Changes to a minibinder against a regulator of ribonuclease activity B domain protein

A tryptophan on a strand near the target's C-terminus marked the site, with a helix on one side and a cluster of acidic residues on the other. The target was a Regulator of ribonuclease activity B domain-containing protein from Pseudoduganella rivuli, and the binder had 94 residues. All structures and changes in binding described here were computed, and none was measured.

Target sequence: MRKASLPMFNKFIIGCVLAATTLLANAQSPALAQDAQVIESLRKNGSDFTKHHRVDYFFVMPSEASAKAIAAELAAAGFAVQQIGVPPKQKTWEVHVQRLQLVQVDDMQATTIAFTTLAKKYGGDYDGWGAPAAK

Starting binder sequence: MFDNLKELMLELAEKAGDKDFLAVETTEDDDGIKYKLVFFRDKEEKILYLAIYDKETKKYVLLVEMDENGDLHISTRRKASETIKAEAIKKLLQ

Structure prediction before any mutation:
């Protein structure tokens, strides 16, 4: 019953599952695929998704005024503003906000769409999100 | 992706020795997809960075930060990953 193709068969099944998941996410946009990849990396590195994560969100803004404006809107929406500033070796403004929340792929992908639009409203870019692993 | 990023980052830090950067290639699956791992040590902030670049899609897929306590922060931050790549290139030219 053991055939020489058994290791290839297992790798093929794993590869097909990973490829199908990646293709579905990539069909929506590269940013949405990246959200799923971060979540999978958090899971593989010990995150417990029944617990709240301290989720960090990052925006790159063209000016101090635009950075303060988007930060004010995010603060009004319940996000804690951690920093508004110009990172070293950059001329653009970074806005760093944070929220304790559950992390689920559909919610993070919806947030990516909304925050991309919000950043564009003020002439900036959404640079994505991250979190420490929640044990 | 990678199953144990803390061990990977500690291994990269050891391989880098006293250098601030290391760039290596790796393969995580059998279909030949290769990643470029761009490791950078910020000695001032005591933070290790790992930017993971997918050579086929030509996109950064993860940015991993590890503090001096070994705690990981995992993110999508593409612009931050490009900054780390630029610093690594500068170090290679030295």
């Amino acid at each position: 019953m053991r055939k020489a193709s058994l290791p290839m068969f297992n790798k093929f099944i794993i590869g097909c599952v990973l490829a199908a998941t990646t293709l579905l996410a990539n069909a929506q946009s590269p940013a949405l695929a990246q959200d799923a990849q971060v979540i999978e990396s958090l899971r593989k590195n010990g995150s417990d998704f029944t617990k709240h994560h301290r989720v960090d969100y990052f925006f790159v803004m063209p000016s101090e005024a635009s950075a303060k404006a988007i930060a004010a809107e995010l603060a009004a929406a319940g996000f804690a503003v951690q920093q508004i500033g110009v990172p070293p070796k950059q001329k653009t403004w970074e806005v760093h906000v944070q929220r304790l929340q559950l992390v689920q792929v559909d919610d993070m992908q919806a947030t990516t769409i909304a925050f991309t639009t919000l950043a564009k409203k003020y002439g900036g870019d959404y640079d994505g999100w991250g979190a420490p692993a929640a044990k | 992706m990678f199953d144990n990023l803390k061990e990977l980052m500690l291994e990269l830090a050891e391989k880098a020795g006293d250098k601030d950067f290391l760039a290596v290639e790796t393969t995580e699956d059998d279909d030949g997809i290769k990643y470029k791992l761009v490791f950078f040590r910020d000695k001032e902030e005591k933070i290790l960075y790992l930017a993971i670049y997918d050579k086929e899609t030509k996109k950064y897929v993860l940015l991993v930060e590890m503090d001096e306590n070994g705690d990981l922060h995992i993110s999508t931050r593409r612009k931050a990953s490009e900054t780390i790549k630029a610093e690594a290139i500068k170090k290679l030219l030295q």

In the starting model, binder Leu72, Ile74 and Thr76 paired backbone to backbone with target Ala133, Ala131 and Trp129. Binder Arg77 formed salt bridges with target Glu94 and Asp127. Each variant was built on, and compared with, the best design so far, called the template.

When phenylalanine in place of both Met1 and Leu5, asparagine in place of Leu72 and glutamate in place of Lys79 were introduced into the starting binder, predicted binding declined. Position 1 lost its backbone hydrogen bond to target Lys44, and position 72 no longer rested against target Asn45. Glu79 put a negative charge beside target Asp127, a plausible penalty, though the four changes could not be separated.

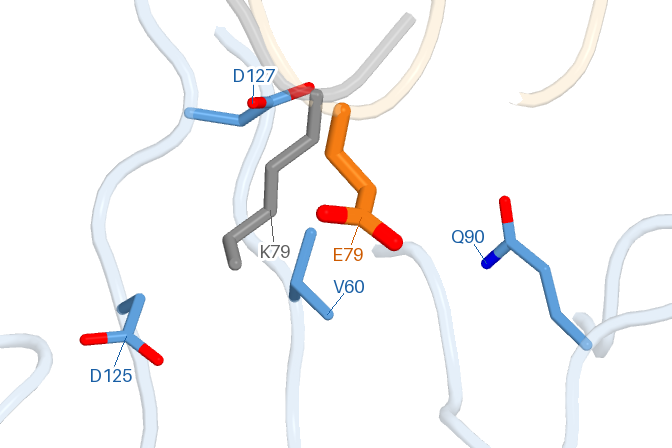
Glutamate in place of binder Lys79 near target Val60, Asp125 and Asp127, with the old side chain gray, the new one orange and target residues blue. In every panel, a dashed line is a polar contact in that particular model; the discussion ignores those that don't recur across predictions.

Given isoleucine in place of Val61, the binder was predicted to hold the target about as strongly as before. Both branched side chains lay against target Gln37, and the loss of backbone hydrogen bonds to target Gln34 had no evident cost. The template stayed as it was.

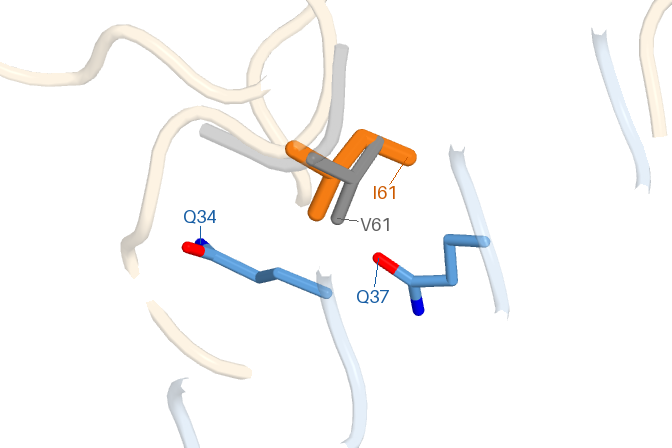
Isoleucine in place of binder Val61, with target Gln34 and Gln37.

With phenylalanine in place of both Met1 and Leu72, isoleucine in place of Thr76 and glutamine in place of Arg78, the modelled binder fell far short of the template. No reliable bound arrangement emerged, so new contacts could not be read. The old Thr76 and Arg78 side chains had hydrogen-bonded to the target's Trp129 backbone and Gln34, respectively. Isoleucine lacks threonine's hydroxyl, which may have contributed.

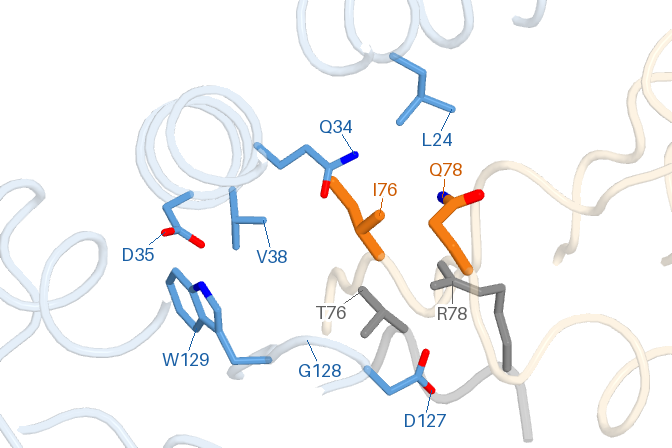
Isoleucine and glutamine in place of binder Thr76 and Arg78, with target Gln34, Val38, Asp127 and Trp129.

The variant with glycine in place of Asp30 was set against the template, and its computed binding was indistinguishable. Neither residue made lasting contact with the target, and the change was not kept.

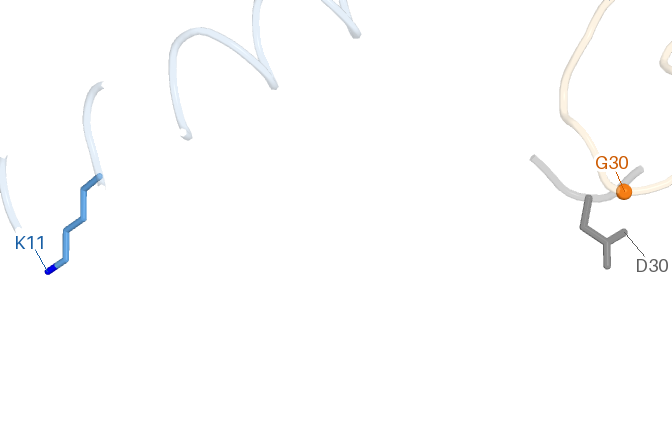
Glycine in place of binder Asp30, with target Lys11.

When isoleucine was introduced in place of Lys79, predicted binding improved. The lysine had lain against target Val60, Asp125 and Asp127. Isoleucine gave up Asp125 but kept the other two, along with the backbone hydrogen bond to Asp127, while binder Arg77 and Arg78 gained contacts with that aspartate. A compact hydrophobic side chain probably suited target Val60 better, despite the acids nearby. This variant became the template.

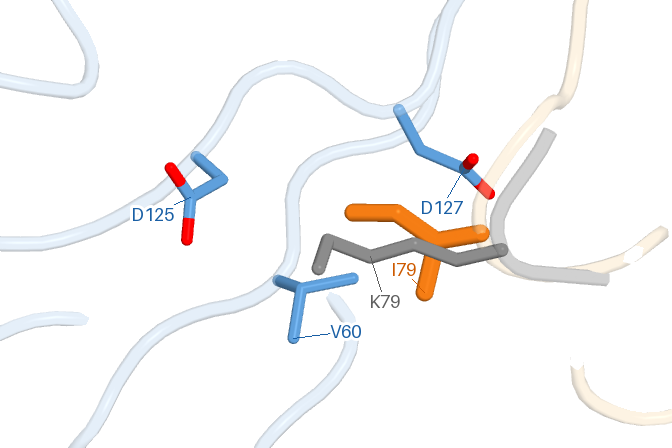
Isoleucine in place of binder Lys79, with target Val60, Asp125 and Asp127.

Given lysine in place of both Ile33 and Thr83, and methionine in place of both Leu62 and Ala80, the binder was expected to bind more strongly. Met62 settled against target Ser41, which leucine had only grazed, and Lys83 reached target Gln90 with a hydrogen bond. Met80 kept alanine's backbone bond to target Asp127, and position 33 stayed off the interface. Longer reach at 62 and 83 may have helped, but neither was isolated. All four changes were carried forward.

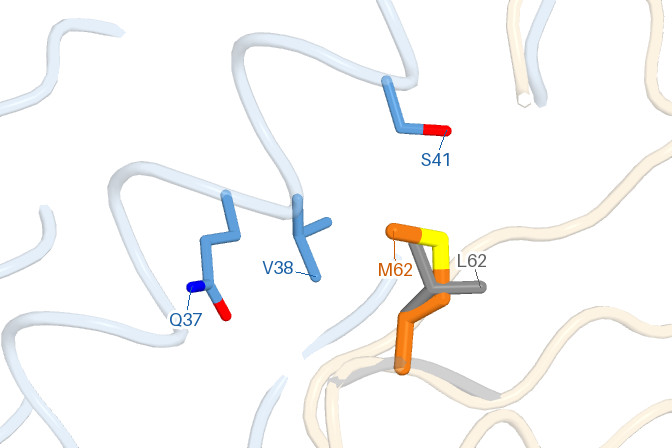
Methionine in place of binder Leu62 near target Gln37, Val38 and Ser41, with the old binder laid onto the new pose.

With leucine in place of Glu11, the binder appeared to match the template in predicted binding. This position in the first helix engaged the target neither before nor after, and glutamate was retained.

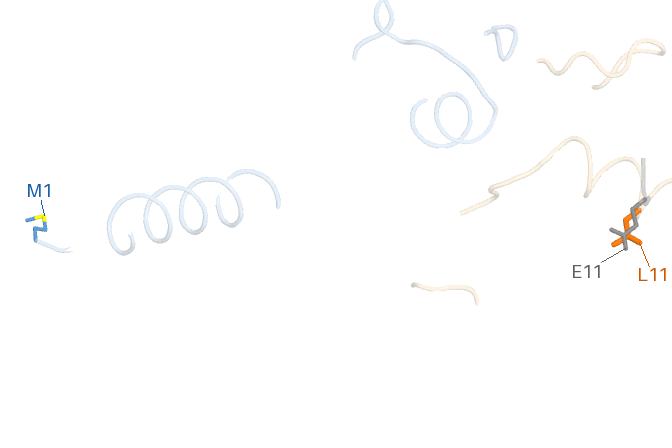
Leucine in place of binder Glu11, with target Met1.

A variant with serine in place of both Asn4 and Glu28, leucine in place of Ile74 and glycine in place of Arg77 was compared with the template, and its computed binding was inferior. Glycine lost the salt bridges to target Glu94 and Asp127 and the packing against target Phe58. Binder Arg78 lost its backbone bonds to Asp127, and the binder shifted. Leu74 kept most of isoleucine's contacts and the serines were peripheral, so the missing arginine seemed the likeliest cause.

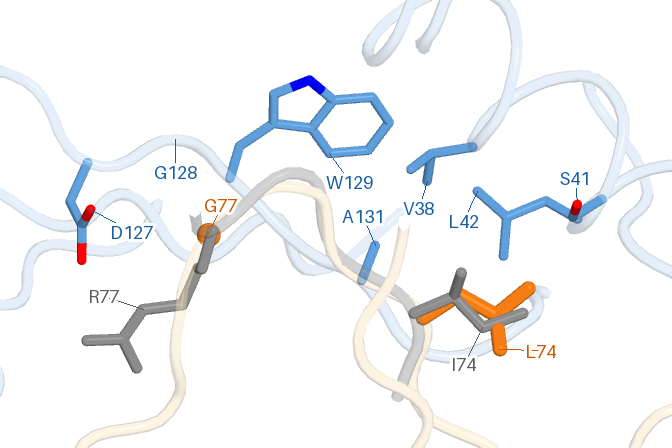
Leucine and glycine in place of binder Ile74 and Arg77, with target Val38, Ser41, Leu42, Asp127 and Trp129.

When serine in place of Asp30, glutamine in place of Asp31, valine in place of His73 and threonine in place of Lys83 were introduced, predicted binding held steady. Positions 30 and 31 lay outside the interface. Val73 still covered target Gly130 and Ala131, but the hydrogen bonds from position 73 to target Asp56 and from 83 to target Gln90 disappeared. New bonds from binder Arg78 to the target backbone at Tyr126 and Asp127 may have compensated. The template was unchanged.

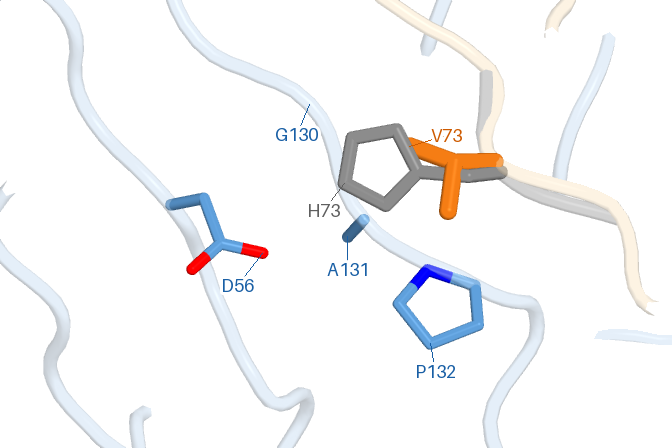
Valine in place of binder His73, with target Asp56, Gly130, Ala131 and Pro132.

Given glutamate in place of Val61, methionine in place of Leu72 and asparagine in place of both Thr76 and Arg77, the binder was predicted to bind much less strongly. Glu61, Asn76 and Asn77 made new hydrogen bonds to target Gln37, Asp35 and Asp127, respectively. However, position 76 stopped packing against target Trp129, and both salt bridges at 77 were gone. Neutral hydrogen bonds were perhaps a poor exchange for charge pairing at this acidic patch.

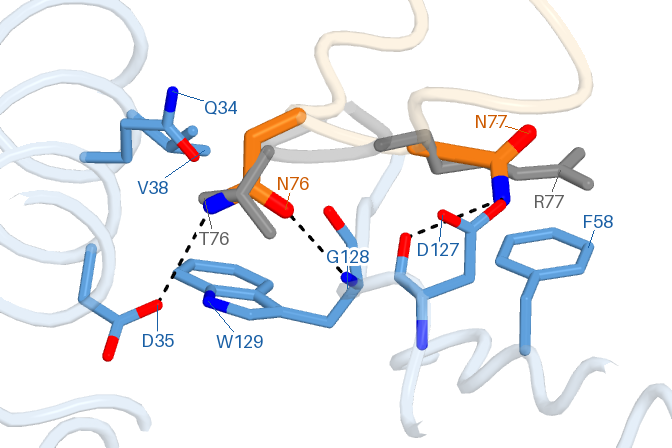
Asparagine in place of binder Thr76 and Arg77, with target Asp35, Phe58, Asp127 and Trp129.

With asparagine in place of Met62 and valine in place of Ser75, the modelled binder underperformed the template by a wide margin. Asn62 traded packing against target Ser41 for a hydrogen bond. Val75 pressed on target Trp129 and Gly130, which serine had only brushed, while binder His73 and Ile74 each lost a contact and Thr76 lost its side-chain bond to the Trp129 backbone. Added bulk may have disturbed the paired strand, although the polar residue at 62 could also have been responsible.

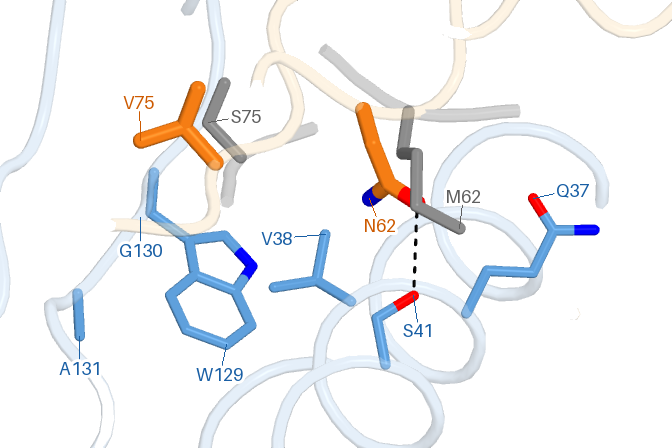
Asparagine and valine in place of binder Met62 and Ser75, with target Ser41, Trp129 and Gly130.

The variant with isoleucine in place of Glu28 proved comparable to the template in computed binding. Neither side chain at this first-strand position had a persistent target partner, and the change was set aside.

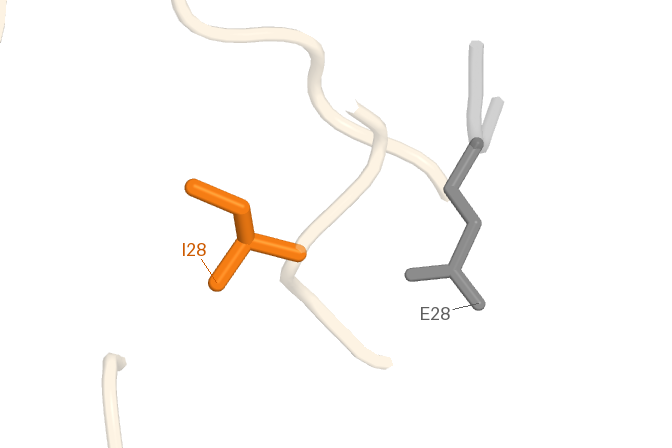
Isoleucine in place of binder Glu28, with the old binder laid onto the new pose and no target residue close enough to draw.

When valine in place of Thr26 and leucine in place of Ile74 were introduced, predicted binding improved. Leu74 kept the packing against target Ser41 and Leu42 and the backbone pairing with target Ala131. It let go of target Val38, which binder Met62 picked up. Val26 had no stable target contact, so the gain could have come from repacking against the helix or from within the binder's fold. Both changes entered the template.

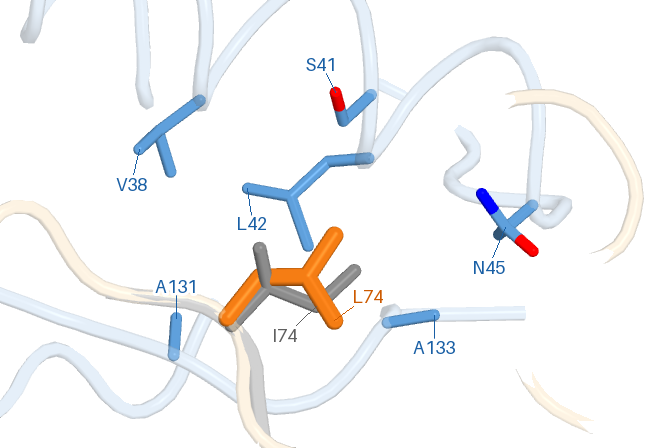
Leucine in place of binder Ile74, with target Val38, Ser41, Leu42 and Ala131.

Given phenylalanine in place of Tyr60, alanine in place of Val61, valine in place of Leu74 and tryptophan in place of Arg77, the binder was expected to bind less strongly. Phe60 and Ala61 lost packing against target Gln34 and Gln37, and Val74 exchanged target Ser41 for Val38. Trp77 hardly reached the target, forfeiting the salt bridges and the contact with target Phe58, while binder Arg78 again lost its backbone bonds to target Asp127. Aromatic bulk did not seem to replace the charge.

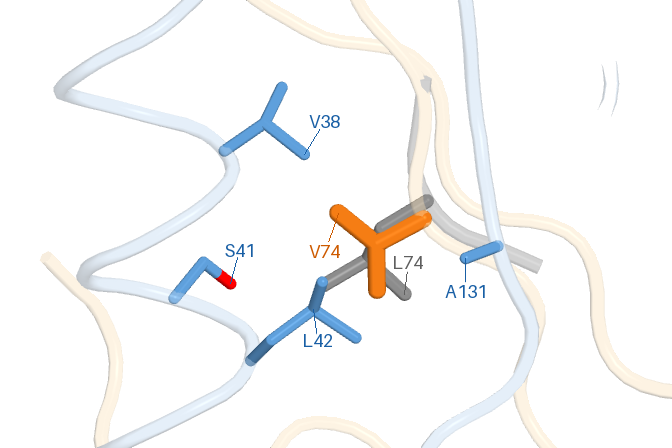
Valine in place of binder Leu74, with target Val38, Ser41, Leu42 and Ala131.

With phenylalanine in place of both Tyr53 and His73, the binder trailed the template in predicted binding. Position 53 stayed clear of the target. Phe73 added packing against target Asp56 and Pro132 but could not make histidine's hydrogen bond to Asp56, and the binder moved. Since the valine variant had lost that bond without a net cost, a large nonpolar ring against the carboxylate seemed a better explanation than the missing bond alone.

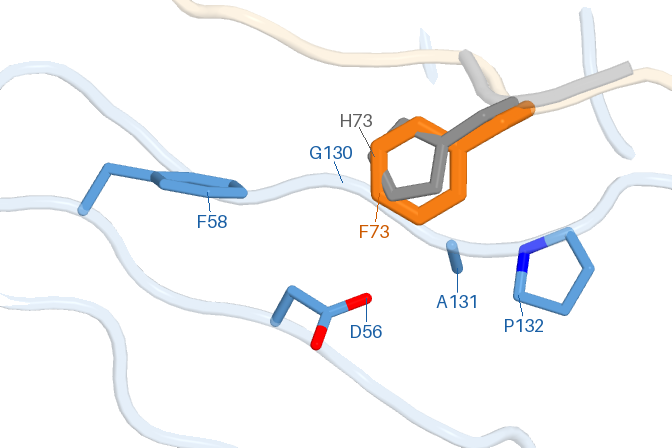
Phenylalanine in place of binder His73, with target Asp56, Phe58, Gly130, Ala131 and Pro132.

A variant with tryptophan in place of Leu74 and asparagine in place of Lys83 was set against the template, and its computed binding was weaker. Trp74 added a hydrogen bond to target Ser41 and contacts with target Asn45, Pro132 and Ala133, yet the binder was displaced, suggesting that the ring was too large for the space. The shorter Asn83 also lost the bond to target Gln90.

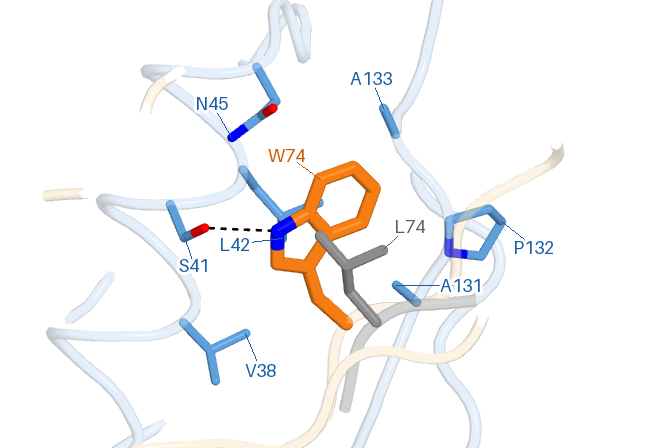
Tryptophan in place of binder Leu74, with target Ser41, Leu42, Asn45, Pro132 and Ala133.

When phenylalanine alone was introduced in place of Tyr60, predicted binding stayed level. The ring still lay against target Gln34 and the backbone still bonded to it, so the hydroxyl appeared dispensable. The template kept its tyrosine.

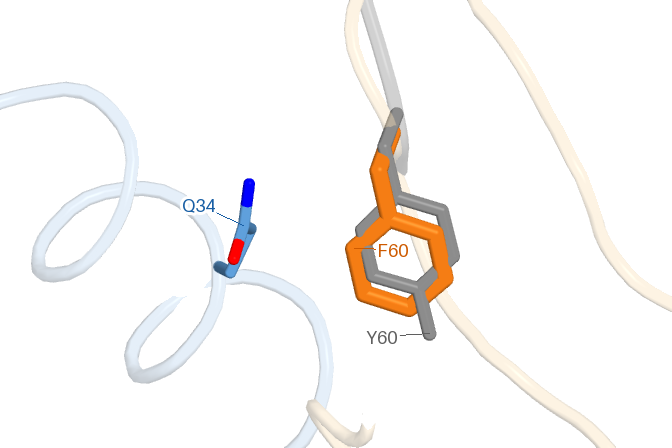
Phenylalanine in place of binder Tyr60, with target Gln34.

Given serine in place of Met80, the binder was predicted to bind less strongly. Serine only skimmed target Gln90 and lacked the backbone bond to target Asp127 that both alanine and methionine had made. Binder Arg78 lost its backbone pairing with Asp127, and Ile79 came away from target Val60. Serine favors helices less than either predecessor and may have loosened the start of the binder's second helix.

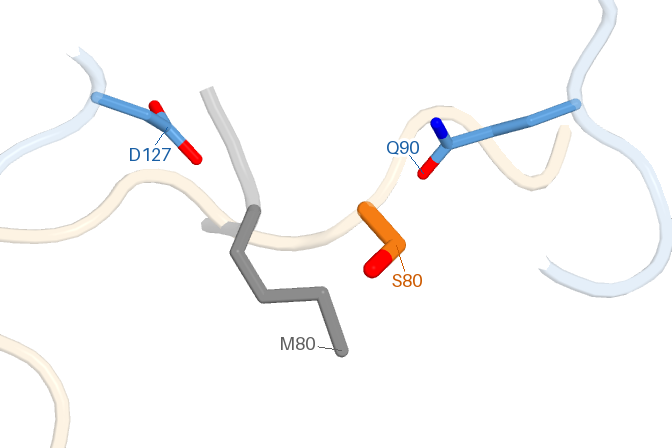
Serine in place of binder Met80, with target Gln90 and Asp127.

With valine in place of Tyr60 and lysine in place of Glu87, the modelled binder roughly matched the template. Binder position 60 lost its packing against target Gln34 but kept the backbone bond, and binder Thr76 and Arg78 gained contacts with that glutamine. Glu87 had scarcely met target Lys89, so reversing its charge removed little. Neither change was kept.

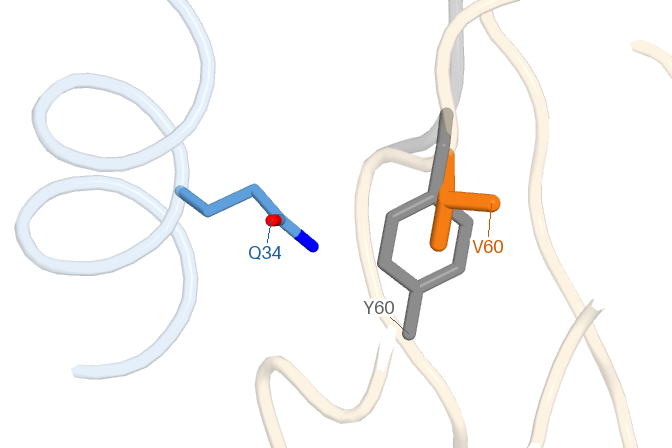
Valine in place of binder Tyr60, with target Gln34.

The best design was the template that had acquired Val26 and Leu74 on top of Lys33, Met62, Ile79, Met80 and Lys83. Its predicted binding was far better than that of the starting binder, and its interface was modelled with confidence.

Final binder sequence: MFDNLKELMLELAEKAGDKDFLAVEVTEDDDGKKYKLVFFRDKEEKILYLAIYDKETKKYVMLVEMDENGDLHLSTRRIMSEKIKAEAIKKLLQ

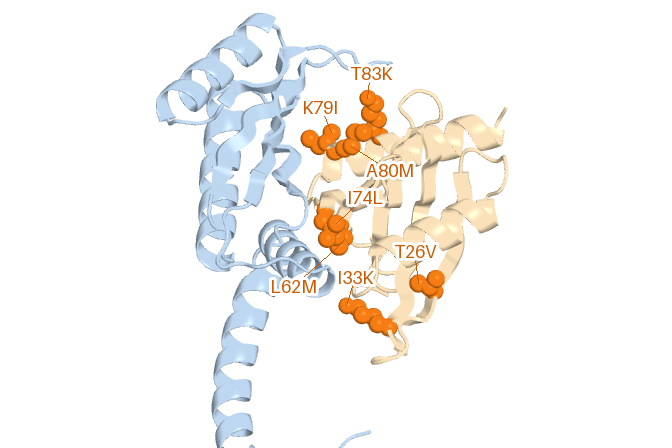
The whole final complex, with the target pale blue, the binder pale orange and the side chains that differ from the start as orange spheres.

The predictions favored a binder whose backbone ran along the target strand, with positions 74, 76 and 78 paired to target Ala131, Trp129 and Asp127. They favored arginine at 77, against target Phe58, Glu94 and Asp127, and threonine at 76. Every variant that replaced either fared worse, though always with other changes present. The clearest single-change evidence supported hydrophobic isoleucine over lysine at 79, against target Val60, and helix-friendly methionine over serine at 80.

Along the target helix, the models favored medium-sized hydrophobic side chains, methionine at binder position 62 and leucine at 74. Binder His73 and Lys83 supplied hydrogen bonds to target Asp56 and Gln90 but appeared replaceable, and binder position 60 tolerated both phenylalanine and valine. Judging from variants with several changes, the predictions argued against large aromatic rings at 73 or 74, an acid at 79, and asparagine at 62 combined with valine at 75. Extra contacts brought no predicted benefit when they came with a displaced binder or the loss of the salt bridges.